# Nanobody variants against a stress responsive A/B barrel domain

Target, a stress responsive A/B barrel domain from Eubacteriales: MKHYIIVKFTEGTDVRALAGPVRGIFEETLKIPGIHDLAIRTSNSDRANRYDLMIILDMEKEALAAYDVSEPHLRWKKEYGDRIEKKAIFDCDE

Starting nanobody (VHH): EVQLVESGGGLVQPGGSLTLSCAASGFTLSNYVVAWYRQAPGKKRELVAGIFPRGTTYYMDSVKGRFTISRDNAKNSVYLQMNSLRAEDTAVYYCATALRKYYGGVLRSTTLWGQGTLVTVSS

The two are predicted to dock like this:
């Protein structure tokens, strides 16, 4: 499956500066058995009504429970949760 | 060759206890996340518990408070202490780790599984 985390940060956030640290957090999820690949995409648009960052985990369905309670997921929420204005989660069987 | 080998499975009465062991050979476990999974007959393999290199642990809700995962790096092993066992805990238990490698400059991960150890909880 693919697990998509699509976020818009609060106004004044330097998204380009965050991409590296965010990648560092999510690379730790590749240590979890069943999580195989990570991709991170930043928006290329300055138009309103757009999200800023998309994080994609390619993983086994059984690993989602491990991800949810994992150290990198908790660190993501602790370090960036207050800066997230909008978040969408999308899971598919791809 | 790299391997994970589980041991400690057996027959136990409800309310009883067992300790499972996961020993690595051909590599050192100290920098690896190790997770226990289980598979009951006719069901999907499911997460039980995991432990990060730095000692952070995680558990599925149905085993919290009953199961404890630990690691002993000197013995190159991870353990699952199972207490207050129930019939629903009957399964083949597997340990697993993630082997991270670069493929064309991209970091990816594959899963290394053990062969499993059977736990039967029955009167």
């Amino acid at each position: 499956m693919k697990h998509y985390i699509i976020v818009k940060f609060t106004e004044g956030t330097d998204v380009r500066a965050l991409a590296g640290p965010v990648r560092g957090i999510f690379e730790e999820t590749l240590k979890i058995p069943g999580i195989h690949d990570l991709a991170i995409r930043t928006s290329n648009s300055d138009r309103a009504n757009r999200y800023d960052l998309m994080i994609i985990l390619d993983m086994e369905k059984e690993a989602l429970a491990a991800y949810d309670v994992s150290e990198p997921h908790l660190r993501w929420k602790k370090e960036y949760g207050d800066r997230i204005e909008k978040k969408a989660i999308f899971d598919c069987d791809e | 060759e790299v391997q994970l080998v589980e041991s400690g499975g057996g027959l136990v009465q409800p309310g009883g206890s067992l300790t499972l062991s996961c020993a690595a050979s051909g590599f050192t476990l100290s920098n690896y996340v190790v997770a226990w999974y289980r598979q009951a007959p006719g069901k999907k393999r499911e997460l039980v518990a995991g432990i990060f290199p730095r000692g952070t642990t995680y558990y599925m809700d149905s085993v919290k408070g009953r199961f404890t995962i630990s690691r002993d790096n000197a013995k190159n092993s991870v353990y699952l202490q199972m207490n207050s066992l129930r019939a629903e805990d009957t399964a083949v238990y597997y340990c697993a780790t993630a082997l991270r490698k670069y493929y064309g400059g991209v970091l990816r991960s594959t899963t290394l599984w053990g062969q499993g150890t059977l736990v039967t909880v029955s009167s």

The site centered on the target loop I32 to I35, between a helix carrying E27, E28, L30 and K31 and a strand carrying H36 to A39. It also took in target E60, the helical residues E62, A65, A66 and V69, and S70 just beyond them. Numbering is sequential along each chain and follows no antibody scheme.

All structures and outcomes here were computed, with each ranking drawn from a predicted interface and none from an experiment. Every variant carried two nanobody edits and was compared with the reference, meaning the best design up to that point.

## CDR2 and CDR3 on either side of the target loop

T56S with Y58W ranked lower than the starting design. In the starting CDR2, T56 lay against target E71 and Y58 against target A66 and V69. Serine removed a methyl group, while tryptophan brought a larger ring to the helix. The variant could not be placed reliably, so its contacts were unknown and neither edit could be singled out.

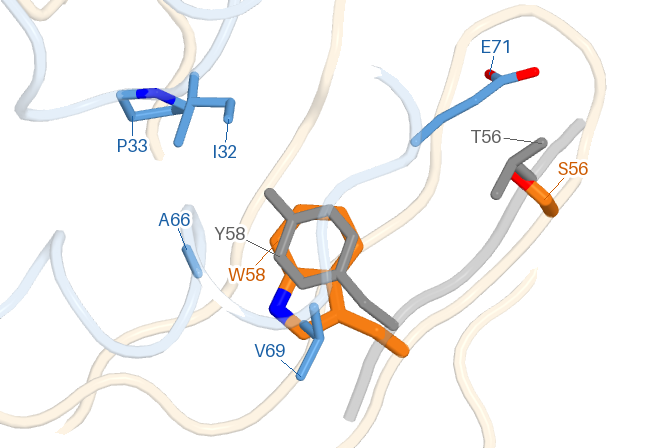
Y58W and T56S near target I32, P33, A66, V69 and E71, with old side chains in gray, new ones in orange and target residues in blue. These views use one predicted model apiece and draw its polar contacts as dashes; the discussion ignores those that don't recur across predictions.

A96L with S109T was computed to be strongly unfavorable. In CDR3, A96 had rested on target P33. S109 had fitted against target L30 and H36, hydrogen bonding to the L30 backbone and pairing its own backbone with that of H36. Both edits added bulk where small residues sat close to the target, so crowding was plausible, although no dependable pose emerged to show it.

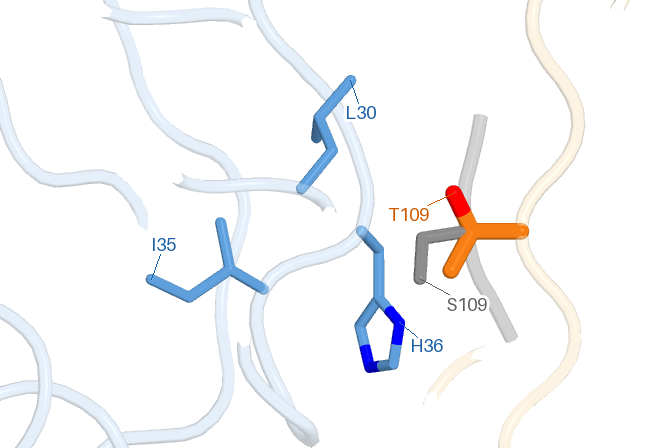
S109T beside target L30, I35 and H36, with the variant laid onto the reference pose.

With F52H and T111I, computed binding fell sharply. The F52 ring in CDR2 had touched target I32, S70, E71 and P72, and T111 in CDR3 had hydrogen bonded to the backbone of target G34. Histidine is smaller and more polar than phenylalanine, and isoleucine lacks the threonine hydroxyl. Either change could have mattered, but the new complex was too uncertain to interpret.

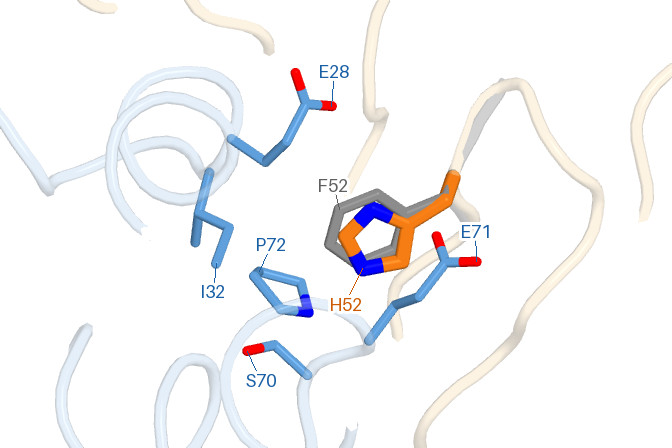
F52H overlaid on the reference pose, with target E28, I32, S70, E71 and P72.

Y58F with T97L ranked about level with the reference and was not kept. Without the hydroxyl, F58 still met target A66 but no longer V69. CDR3 position 97 only grazed target P33 with either side chain. Elsewhere, framework L47 shifted from target A65 and A66 to E62, binder L107 reached target E27, and binder F52 left target P72. These small exchanges appeared to balance out.

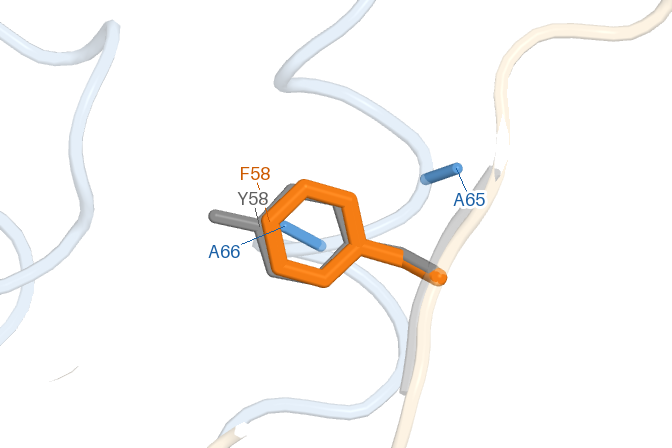
Y58F beside target A65 and A66, with the reference binder laid onto the new pose.

F52M with T56G was computed to be unfavorable. Methionine replaced the flat ring near target I32 and P72 with a flexible chain, and glycine removed the side chain that had met target E71. A looser CDR2 was one possible cause, though the prediction settled on no clear binding arrangement.

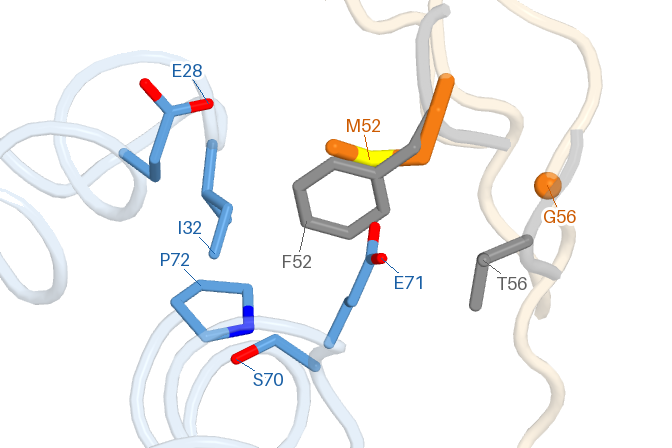
F52M and T56G with target E28, I32, S70, E71 and P72.

The variant carrying V33Q and A98L ranked far lower. V33 in CDR1 had sat against target K31 and P33, and A98 in CDR3 against the same lysine. Their short nonpolar side chains may have let the target loop approach more closely than glutamine or leucine would allow. No trustworthy placement was available to check this.

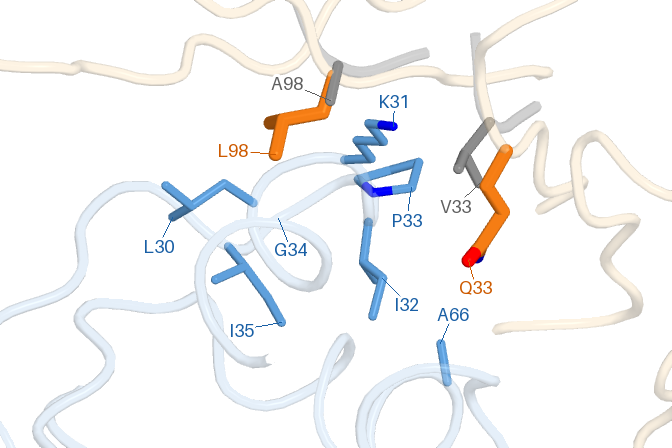
A98L and V33Q with target L30 to I35 and A66.

## CDR3 and the charged residues around the loop

R100H with S109E sent computed binding far down, and the starting design remained the reference. R100 had lain along target L30 and K31, close to the lysine's positive charge. Histidine should have eased that repulsion, but any benefit was hidden in the pair. Glutamate brought length and charge to the spot where serine had bonded to target L30 and H36, and may not have fitted. The variant's position on the target was unresolved.

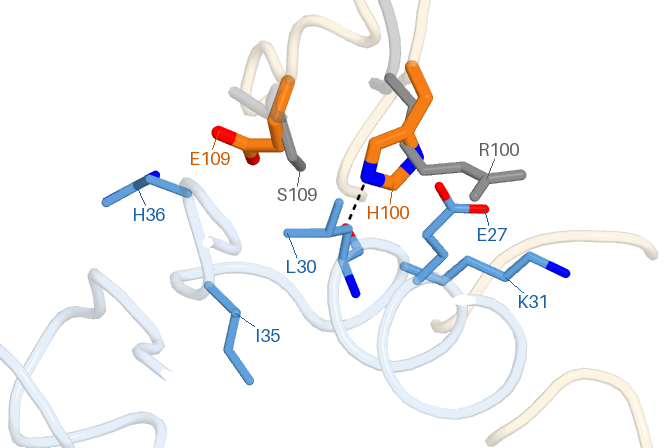
S109E and R100H with target E27, L30, K31, I35 and H36.

V106R with T111K ranked far higher and became the reference. V106 had made no consistent contact, whereas R106 formed a salt bridge with target D37. K111 gave up the threonine's hydrogen bond to target G34, but lay against target P33 and formed a salt bridge with target E60. Matching two acidic residues with long, positive side chains probably drove the gain, although the share of each edit was unknown.

Other contacts adjusted too. Binder V33 gained target I32, and binder L47 moved from target A65 and A66 to E62, adding a hydrogen bond through its own backbone. Framework Y37 lost its bond to the backbone of target P33.

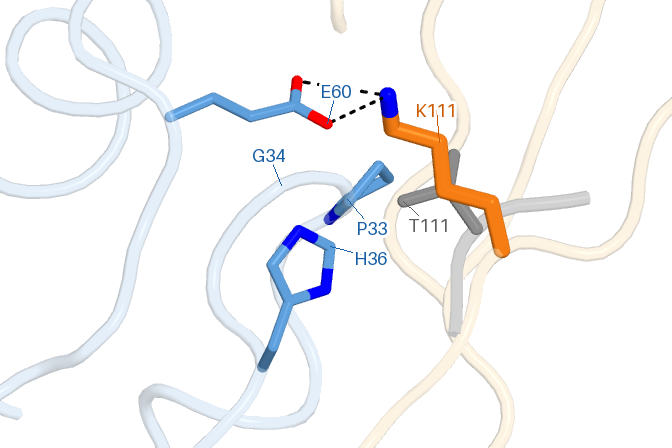
T111K with target P33, G34, H36 and E60.

On this new reference, R106L with K111I was computed to be strongly unfavorable. Both salt bridges, to target D37 and E60, disappeared. L106 found no lasting partner, while I111 touched target P33, G34 and H36. Among other shifts, binder A35 lost target P33 and binder L47 lost its bond to target E62. Nonpolar contact seemed a poor substitute for charge pairing on this side of the site.

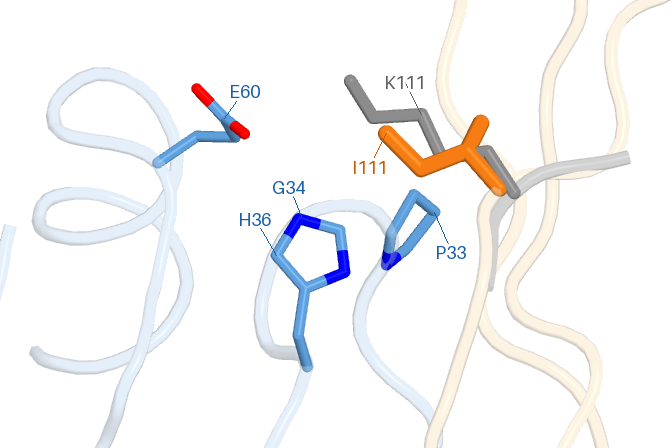
K111I with target P33, G34, H36 and E60.

Computed binding dropped steeply with F52L and K111R. In the reference, F52 lay among target I32, A66, V69 and S70, a patch that leucine might have covered less fully. Arginine preserved the charge that K111 had offered target E60, but changed its reach and shape. With no credible model of the complex, the loss could not be traced to either position.

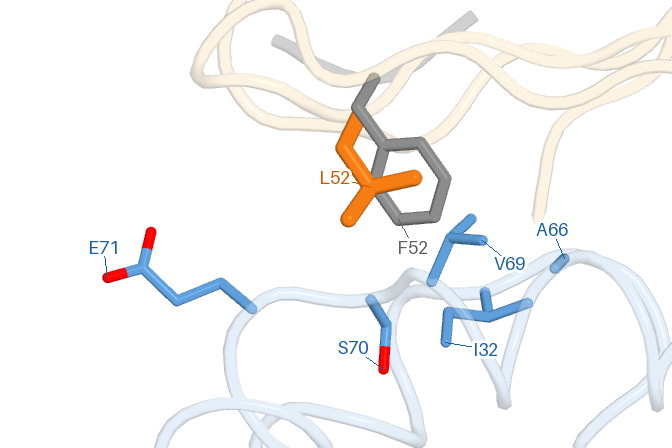
F52L with target I32, A66, V69, S70 and E71.

## Contacts along the target helices

L29F with L107R ranked far lower. Position 29 in CDR1 had no regular contact with the target before or after. L107 in CDR3 had leaned on target E27 and L30, whereas arginine only brushed target E27 and D37, forming no salt bridge. Binder R100 and L47 also lost hydrogen bonds, and binder A35 lost target P33. The helix face seemed to suit a nonpolar partner here, though F29 could also have disturbed the nanobody itself.

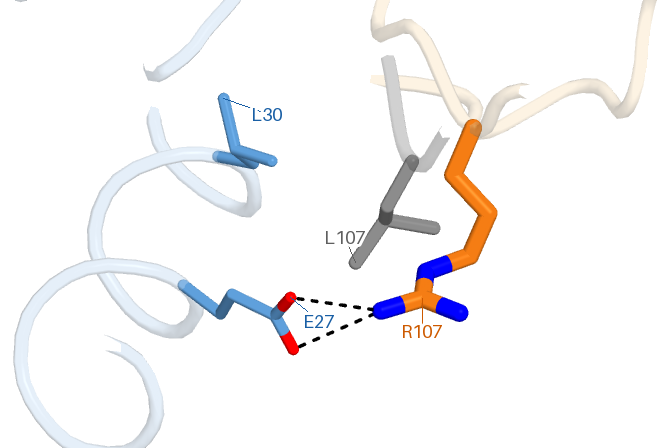
L107R with target E27 and L30.

F52H with A98G was computed to be highly unfavorable. H52 kept target V69 and S70 and hydrogen bonded to the backbone of target A66, but lost target I32. G98 only skimmed the target stretch K31 to P33, where the alanine had been seated. New contacts, including a backbone bond between binder V33 and target K31, did not compensate. Both edits thinned the nonpolar cover over target I32, a likely contributor to the drop.

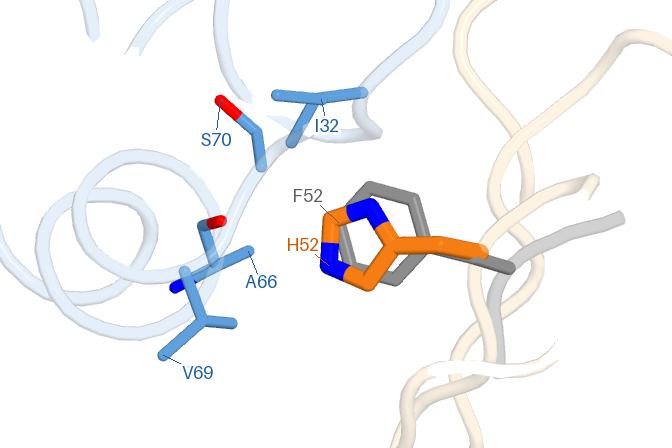
F52H with target I32, A66, V69 and S70.

With L107I and S109G, computed binding went down by a large margin. Isoleucine retained the contacts with target E27 and L30. Glycine kept the backbone pairing with target H36, but lost the serine's hydrogen bond to the target L30 backbone and its close fit against both residues. Bonds from binder L47 and R100 went too. The contacts pointed toward the missing serine side chain, although an effect of isoleucine's different branching could not be excluded.

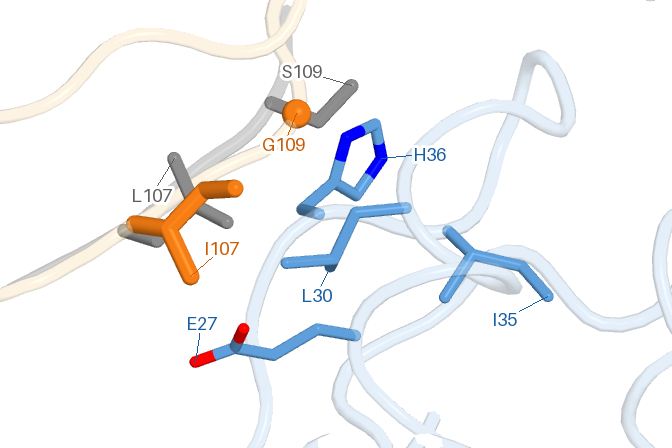
S109G and L107I with target E27, L30, I35 and H36.

R100G with K111T ranked lower. Despite sitting near target K31, R100 in this reference had formed a salt bridge with target E28 and a hydrogen bond to the target E27 backbone. Glycine held none of its contacts. T111 lost the bridge to target E60 and only lightly touched target G34 and H36. The loss of these polar links probably outweighed any relief from repulsion.

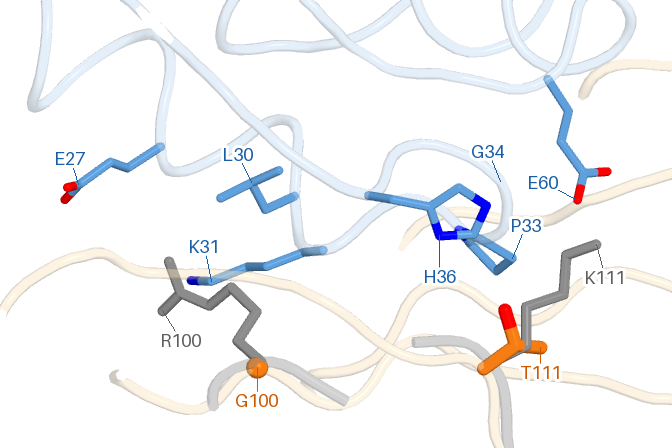
R100G and K111T with target E27, L30, K31, P33, G34, H36 and E60.

The CDR2 pair F52Y and Y58R was computed to be strongly unfavorable. Tyrosine added a hydroxyl to the ring lying among target I32, A66, V69 and S70, and arginine put a charge where a ring had met the small, nonpolar target A66. Burying either polar group may have been costly, but the modelled placement was too doubtful to confirm that.

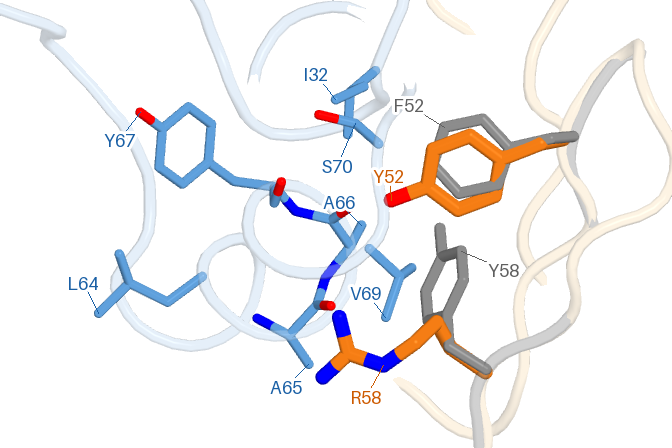
F52Y and Y58R laid onto the reference pose, with target I32, L64 to Y67, V69 and S70.

R54S with L99V ranked higher and became the reference. R54 in CDR2 had formed a salt bridge with target E71, and serine made no persistent contact in its place. Position 99 in CDR3 had no stable target partner as leucine or valine. The contacts did not explain this gain.

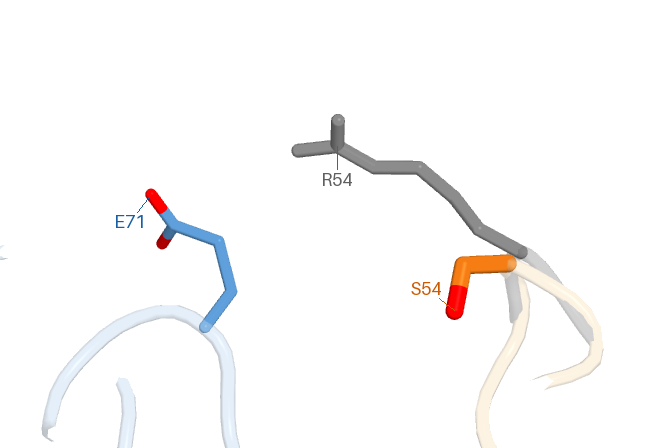
R54S with target E71.

## The interface as a whole

The best design overall: EVQLVESGGGLVQPGGSLTLSCAASGFTLSNYVVAWYRQAPGKKRELVAGIFPSGTTYYMDSVKGRFTISRDNAKNSVYLQMNSLRAEDTAVYYCATAVRKYYGGRLRSTKLWGQGTLVTVSS

It carried R54S, L99V, V106R and T111K, ranked far higher than the start, and had a confidently predicted interface.

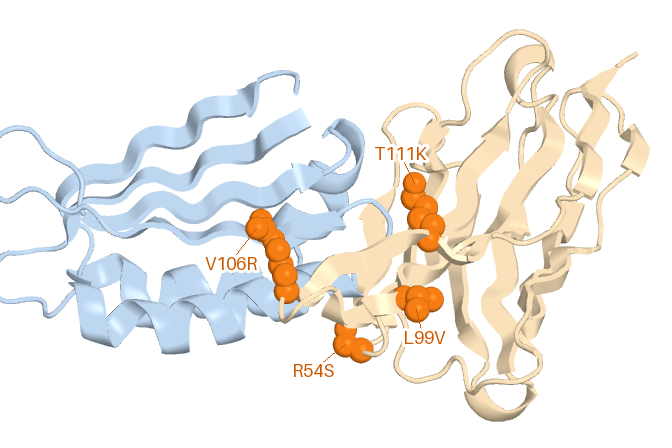
The whole final complex, with the target in pale blue, the binder in pale orange and side chains that differ from the start as orange spheres.

Because edits came in pairs, preferences at single positions remained inferences. The predictions favored positive CDR3 side chains that reached acidic partners: R106 and R108 at target D37, K111 at target E60, and R100 at target E28. Around target K31 to P33, they favored keeping the binder's small, nonpolar V33, A35 and A98. They also favored serine at binder position 109 against target L30 and H36, leucine at 107 on target E27 and L30, and phenylalanine at 52 beside target I32. Binder position 58, facing target A66, appeared to accept tyrosine or phenylalanine.

The predictions disfavored variants that added bulk at binder positions 33, 96, 98 or 109, cut 98, 100 or 109 back to glycine, replaced F52, or made 106 and 111 nonpolar. Positive charge was no general remedy, since variants with arginine at 58 or 107 ranked far lower and one that removed it from 54 ranked higher. The favored pattern was a close, largely nonpolar fit over the target loop, flanked by CDR3 salt bridges.